Client: The surface this minibinder covers is a mostly helical face of an anti-sigma factor antagonist from Streptosporangiales.

The target is: MPSLTLAHQHLSGVTVVAVTGEMDATNRADLEAYLKEARAAPAERLVFDLSGVPFMDSSGLHVLLKCATDCLKAGGVVHLAGVQPLPARLFEITGVVAHLPVHERVEDAIAAALDSSERSS

The starting binder is: NEKEAAKELERLLKKLLRLIRIWNEQGPRGVSEKDYKRTIRELKRKFGKLIRDYFKESRNAPN

Folding the sequences together gives this model.
């Protein structure tokens, strides 16, 4: 059985990727392939719904960072939502939270991603 | 480069997770609170530099 379930949705110019399960080396390739398919454009508004992710190792973190930074470098925006306690501690200690906004709810992340005033200037 | 950054991320994260596990399971018997806090601070600095390199932006200096 796959330990990782992935879904995505395109909502008025926002791509929401929902991840359920552990993000680790055993499913890295599946995650990478899915993200490539789910992305609408290099420069898009991207929301990761991580509310279903109880654990993340270095492979999972690397994939997330690579996807997010590629999007940002292309001129898009990236927001995270629903981060559980263990991944949240990881993001805090590594400093990811200084670069990627984290929201408690997916709806808040979607609203923030739609507010393009954070991108301009 | 990205391959080197990914290797360093893995190295630092393995060290961080091992330290947290020792602290959670053994507390002061595994590592002193002072050494734990100091090592966490050092890791945060190294992560900060590495993560900034992931997110580095093009800069236009005035010319």
């Amino acid at each position: 059985m796959p330990s990782l379930t992935l879904a995505h949705q395109h909502l008025s110019g926002v791509t929401v990727v929902a991840v359920t399960g552990e993000m680790d080396a055993t499913n890295r390739a599946d995650l990478e392939a899915y993200l490539k398919e789910a992305r609408a454009a290099p420069a898009e508004r991207l929301v990761f719904d991580l509310s279903g992710v109880p654990f993340m190792d270095s492979s999972g973190l690397h994939v997330l960072l690579k996807c997010a930074t590629d999007c940002l470098k292309a001129g898009g925006v990236v927001h995270l939502a629903g981060v559980q306690p263990l991944p949240a501690r990881l993001f805090e200690i590594t400093g990811v939270v200084a670069h990627l906004p984290v929201h408690e709810r997916v709806e808040d992340a979607i609203a923030a991603a739609l507010d393009s005033s954070e991108r301009s200037s | 480069n990205e391959k080197e950054a990914a290797k360093e991320l893995e190295r630092l994260l393995k060290k961080l997770l091992r330290l947290i596990r020792i602290w959670n399971e053994q507390g002061p018997r595994g590592v002193s609170e002072k050494d734990y806090k100091r090592t966490i601070r050092e890791l945060k600095r190294k992560f900060g530099k590495l993560i900034r390199d992931y997110f580095k932006e093009s800069r236009n200096a005035p010319n």

How do they meet?

Consultant: Two binder helices lie across a patch where the target's nonpolar Leu61, Leu65, Leu72, Ile93 and Leu100 sit among its Ser58, His62, Lys66, Thr69, Thr94 and His99. All the structures and binding outcomes we discuss are computed, not measured. Each variant is compared with the running best, initially the starting binder.

Client: What happens with binder Glu2 to Tyr and Lys44 to Met?

Consultant: Predicted affinity decreases. Glu2, in the first helix, forms a salt bridge with target Lys66, while Lys44, in the second, rests against target Ile93. Both charges go, but the variant cannot be placed reliably, and neither replacement can be singled out.

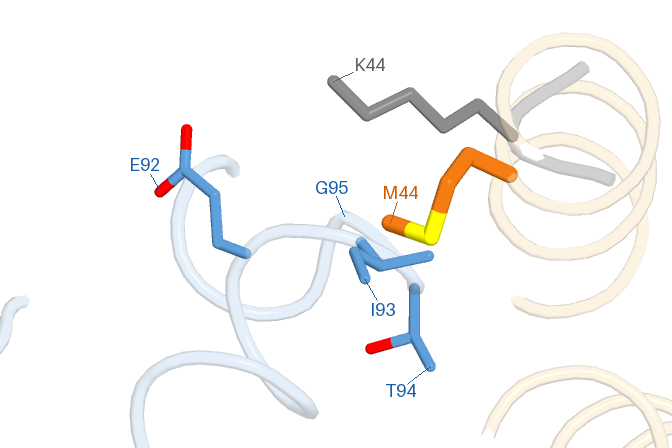
Lys44 to Met on the earlier pose, old side chain gray and new orange, with target Glu92, Ile93 and Thr94 in blue. Here and below, any dashes link polar atoms that lie close in one sampled model; the discussion ignores those that don't recur across predictions.

Client: And Ala6 to Thr with Ile20 to Tyr?

Consultant: This variant comes out behind in the prediction. On the first helix, Ala6 sits against target His62, and Ile20 grazes target Arg89 and Ile93. Larger side chains might crowd either spot, though there is no dependable structure to confirm it.

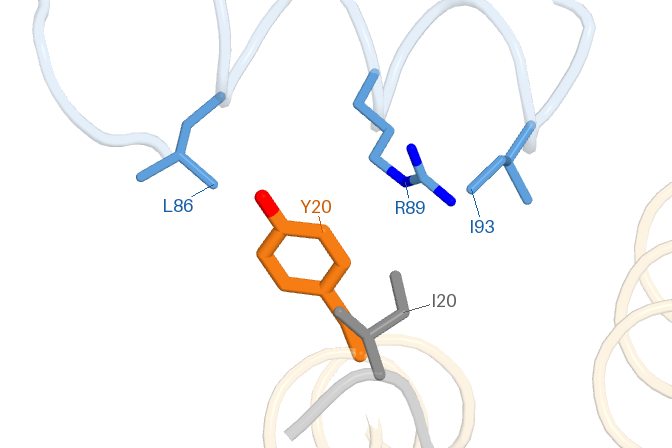
Ile20 to Tyr, with target Leu86, Arg89 and Ile93.

Client: What about Phe55 to Ile?

Consultant: It is predicted to bind worse. This second-helix ring nestles among target Leu65, Thr69, Leu72, His99 and Leu100. Isoleucine's contacts are uncertain, but although nonpolar it probably cannot span that patch.

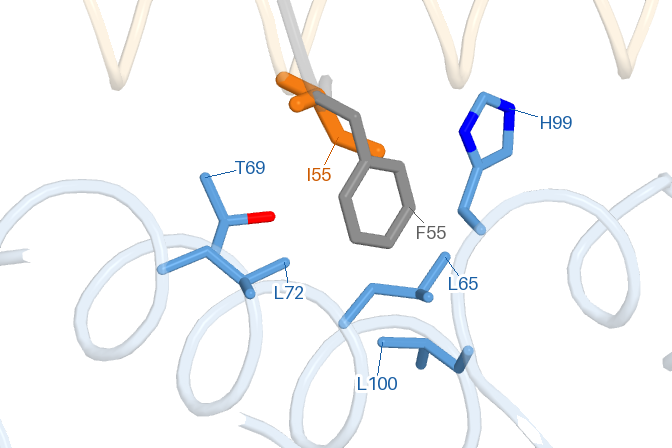
Phe55 to Ile, with target Leu65, Leu72 and His99.

Client: How does Ala6 to Gln with Phe55 to Glu fare?

Consultant: Computed binding goes down, and no clear arrangement emerges. Glutamine adds bulk beside target His62, while glutamate brings a charge to where the ring meets the target's leucines. Either could be costly.

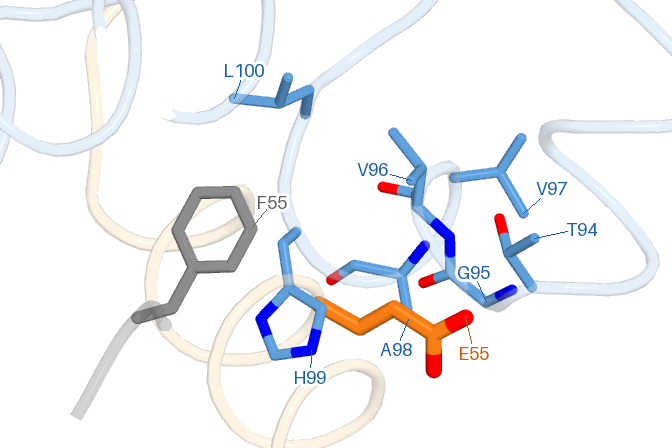
Phe55 to Glu on the earlier pose, with target Val96, His99 and Leu100.

Client: What does Leu13 to Lys do?

Consultant: The modelled interface deteriorates. Leu13, midway along the first helix, lies against target Ser58. Lysine's placement is unresolved, but its charge may be hard to accommodate where the proteins close together.

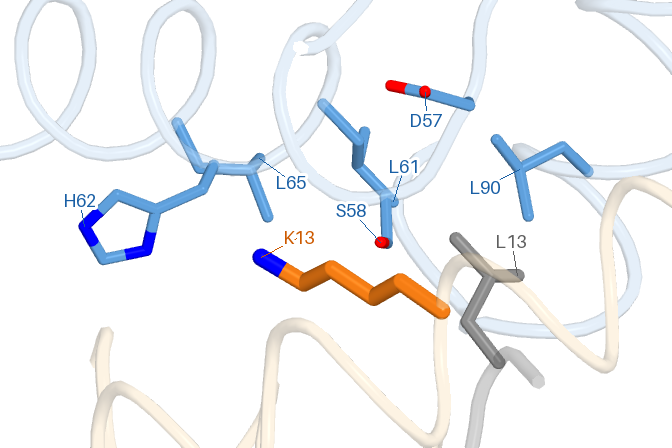
Leu13 to Lys, with target Asp57, Ser58, Leu61 and Leu90.

Client: And Lys44 to Leu?

Consultant: Predicted affinity decreases, leaving the binder's position in doubt. Leucine might seem a natural partner for target Ile93, but lysine may suit the site by offering both a flexible hydrocarbon stem and a water-loving tip.

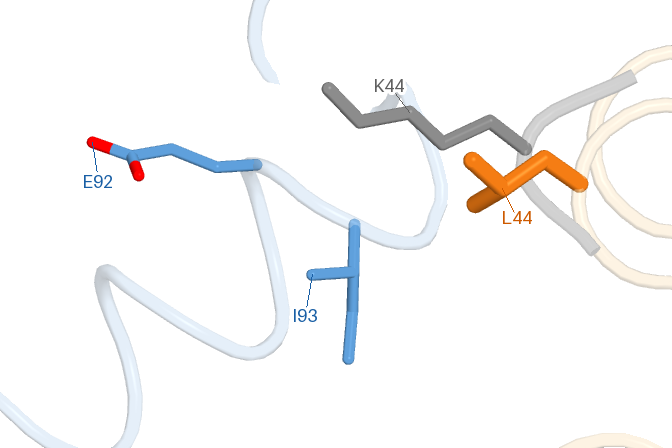
Lys44 to Leu, with target Glu92 and Ile93.

Client: How about Arg52 to Lys?

Consultant: Computed binding is about the same. Either positive side chain only brushes target His99 from the second helix. Binder Ser58 picks up a contact with target Lys73, but the starting design remains the running best.

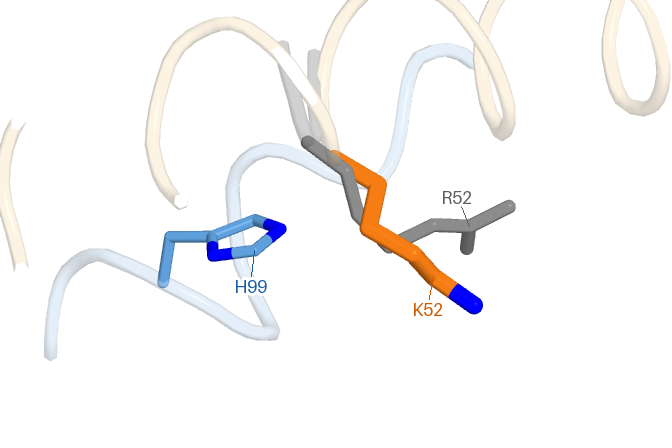
Arg52 to Lys, with target His99.

Client: What comes of Glu2 to Tyr with Phe47 to Asn?

Consultant: The pair is predicted to bind worse. It removes the charge that pairs with target Lys66 and the second-helix ring that covers target Thr94. Both losses may matter, and the new contacts cannot be trusted.

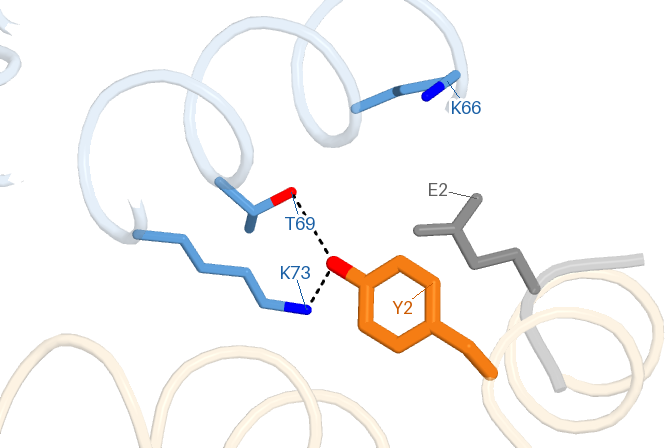
Glu2 to Tyr, with target Lys66, Thr69 and Lys73.

Client: And Phe55 to Thr?

Consultant: It comes out behind in the prediction, without a settled binding position. Threonine is small and partly polar, so it presumably leaves much of the patch around target Leu65, Leu72 and Leu100 uncovered.

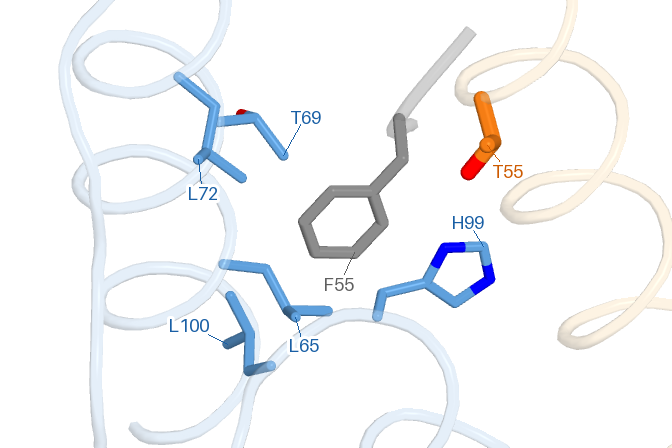
Phe55 to Thr on the earlier pose, with target Leu65, Leu72 and Leu100.

Client: What about Ala5 to Phe?

Consultant: Predicted affinity increases greatly. Alanine has no lasting contact, whereas the ring reaches from the first helix to target His62 and Leu65, probably burying more surface. Binder Glu2 trades its salt bridge to target Lys66 for a hydrogen bond and packing with His62. Binder Tyr54 loses its hydrogen bond to that histidine, and binder Ile51 leaves target His99. Phe5 is carried forward in the new running best.

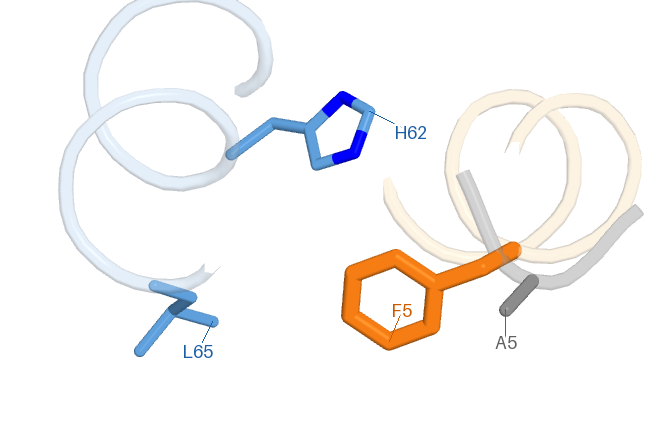
Ala5 to Phe, with target His62 and Leu65.

Client: How does Ile51 to Val with Tyr54 to His compare?

Consultant: Computed binding goes down sharply. On the second helix, valine keeps isoleucine's contacts with target Thr94 and Val96. Histidine keeps tyrosine's contact with target Thr69 but loses Leu65. Thinner nonpolar packing is a plausible cause, and both replacements could contribute.

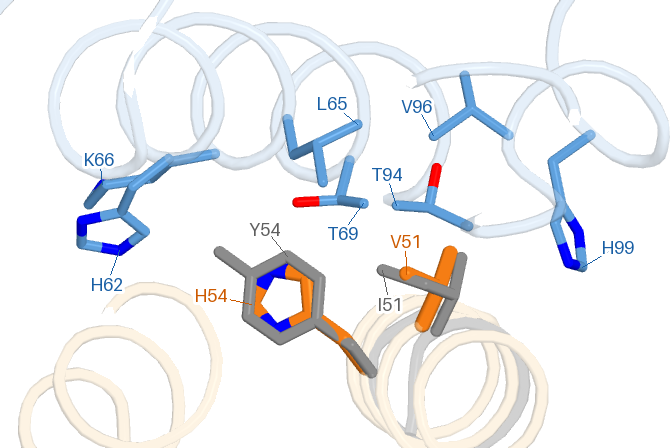
Ile51 to Val and Tyr54 to His, with target Leu65, Thr69, Thr94 and Val96.

Client: And Lys44 to Trp?

Consultant: It is predicted to bind far worse. A bulky, uncharged ring system may fit poorly where lysine lies along target Ile93, though no reliable complex shows how.

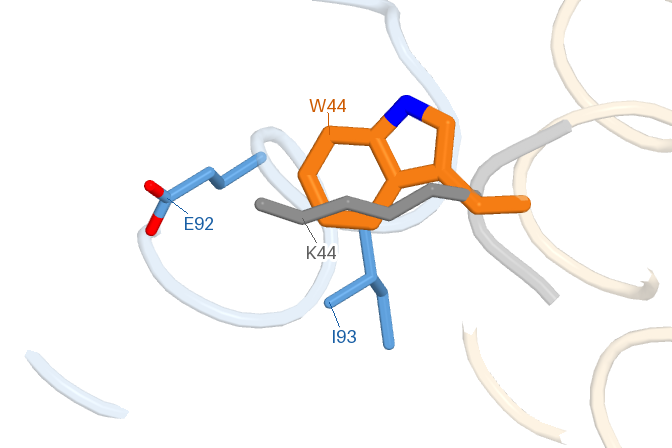
Lys44 to Trp, with target Glu92 and Ile93.

Client: What does Phe55 to Ala do?

Consultant: The modelled interface deteriorates severely, and the binder's placement becomes uncertain. A methyl group probably leaves a gap where the ring meets target Leu65, Leu72 and Leu100, consistent with the other replacements here.

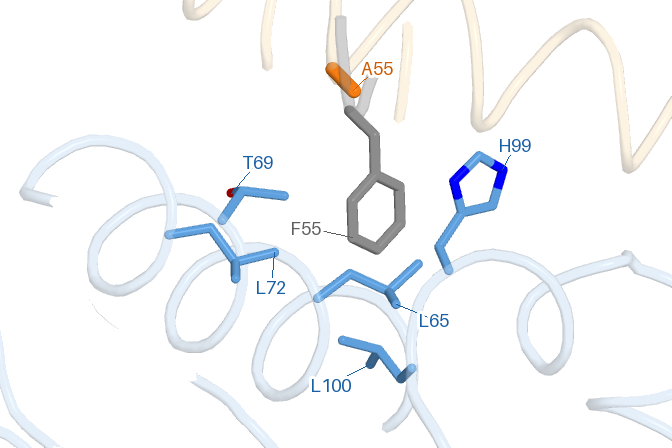
Phe55 to Ala on the earlier pose, with target Leu65, Leu72 and Leu100.

Client: What about Leu16 to Met with Ile20 to Gln?

Consultant: Predicted affinity decreases. On the first helix, methionine keeps leucine's contact with target Ile93, but glutamine only skims target Arg89, which Ile20 presses against in the running best. Binder Ile51 regains target His99, while binder Glu10 and Lys44 part from target Ser58 and Ile93, respectively. The packing seems looser overall.

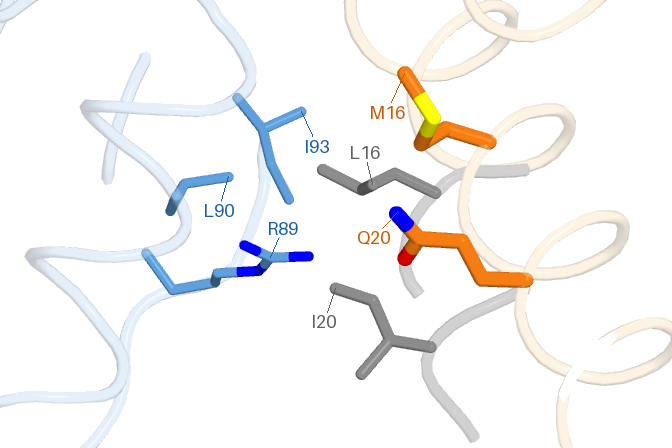
Leu16 to Met and Ile20 to Gln, with target Arg89, Leu90 and Ile93.

Client: And Leu16 to Val with Ile51 to Trp?

Consultant: This pair comes out behind in the prediction. Valine still meets target Ile93. Tryptophan exchanges packing against target Thr94 and Val96 for Leu65 and Thr69, and hydrogen-bonds to the Thr94 backbone. The binder shifts, and its Glu2 loses target His62 and Lys66 while nearing the like-charged Asp70. Making room for the ring may cost more than it returns.

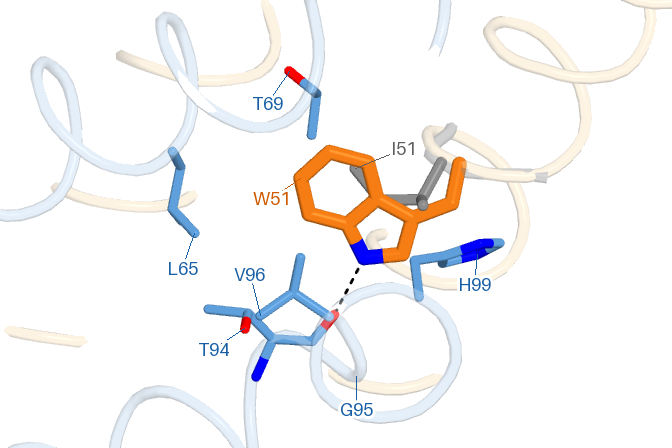
Ile51 to Trp, the old binder laid onto the new pose, with target Leu65, Thr69 and Thr94.

Client: How does Ile51 to Leu fare?

Consultant: Predicted affinity is essentially unchanged. Leucine, similar in size and character, keeps target Thr94 and Val96 and adds Gly95 and His99. The extra contacts bring no evident advantage, so Ile51 stays.

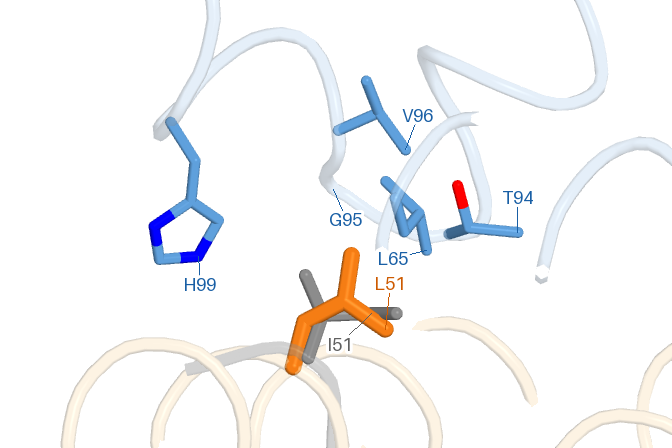
Ile51 to Leu, with target Thr94, Gly95, Val96 and His99.

Client: And Lys44 to Phe?

Consultant: Computed binding goes down steeply. The ring still touches target Ile93, but binder Glu2 and Leu9 lose packing against target His62, and binder Glu10 leaves target Ser58. Every replacement here removes a positive charge near target Glu92, which may matter, although no salt bridge appears there.

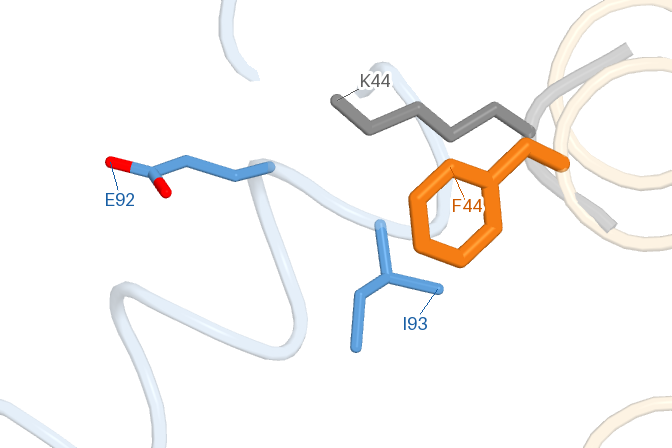
Lys44 to Phe, with target Glu92 and Ile93.

Client: What happens with Phe47 to Tyr and Ile51 to Val?

Consultant: The variant comes out far behind in the prediction. Tyrosine meets target Ile93 and Thr94 as phenylalanine does, while valine keeps Thr94 but loses Val96. Binder Glu2 and Leu13 lose packing against target His62 and Asp57, respectively. Burying a hydroxyl may be costly, but valine also features in an earlier steep decline and is never examined alone.

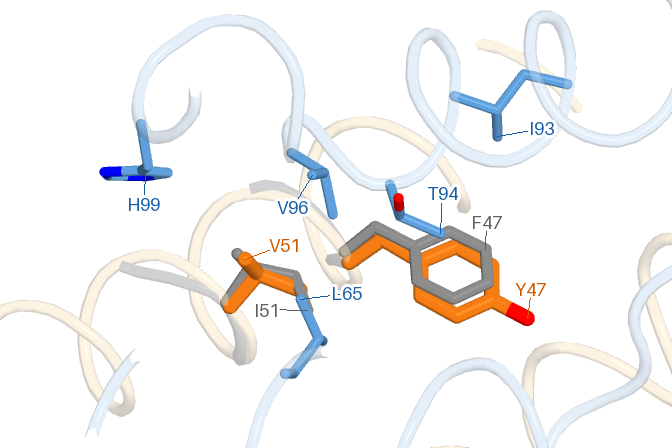
Phe47 to Tyr and Ile51 to Val, with target Ile93, Thr94 and Val96.

Client: What about Leu13 to Val with Arg59 to Leu?

Consultant: The modelled interface improves, and both replacements enter the running best. Valine keeps target Asp57 and Ser58 and adds Leu90. Late in the second helix, Arg59 only grazes target Leu72 and His99, whereas leucine settles against Thr69, Leu72 and Lys73. Binder Ile20 gains target Leu86, and the backbone of binder Ala61 hydrogen-bonds to target Lys73, though binder Glu10 leaves target Ser58. Broader nonpolar packing probably helps, but the credit cannot be divided.

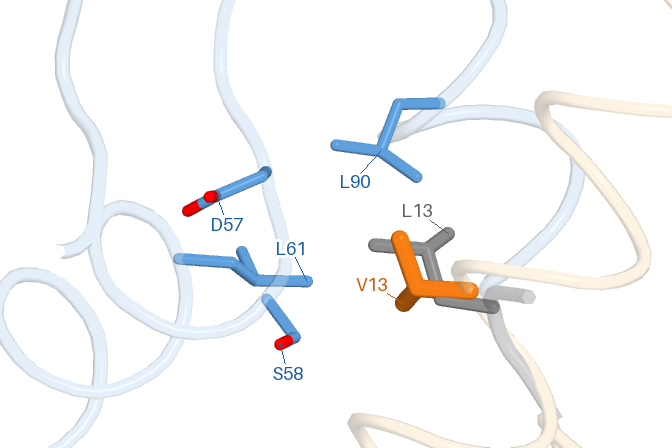
Leu13 to Val, with target Asp57, Ser58, Leu61 and Leu90.

Client: Which design is best overall?

Consultant: The one carrying Phe5, Val13 and Leu59. It is predicted to bind far better than the start, with a confidently modelled interface.

Its sequence is: NEKEFAKELERLVKKLLRLIRIWNEQGPRGVSEKDYKRTIRELKRKFGKLIRDYFKESLNAPN

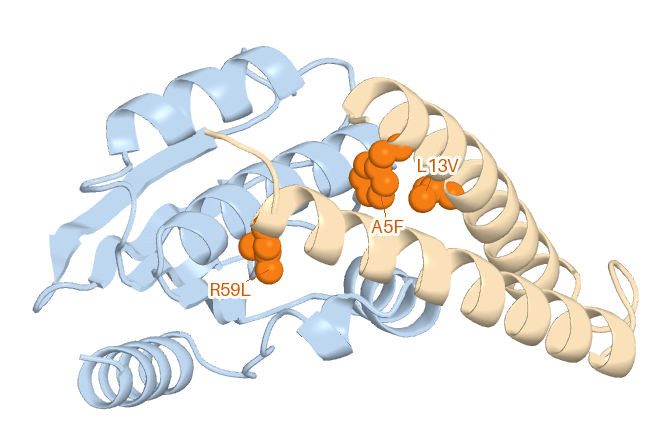
The final complex, target pale blue and binder pale orange, with side chains that differ from the start as orange spheres.

Client: So what does this target want from a binder?

Consultant: The predictions favor well-fitted nonpolar side chains along both helices. The clearest evidence is for aromatic rings: binder Phe5 against target His62 and Leu65, and binder Phe55 among target Leu65, Leu72 and Leu100. Binder Val13 near target Leu90 and binder Leu59 near target Leu72 are favored as a pair. Support for binder Leu16, Ile20, Phe47 and Tyr54 likewise comes only from combined replacements, while position 51 accepts isoleucine or leucine.

At the edges, the favored design keeps polar groups: binder Glu2 hydrogen-bonds to target His62, binder Lys44 lies along target Ile93, and the binder's tail hydrogen-bonds to target Lys73.

On the binder, the predictions argue against smaller or polar residues at 55, lysine at 13 and hydrophobic substitutes at 44. More tentatively, they discourage extra bulk at 6 and valine or tryptophan at 51.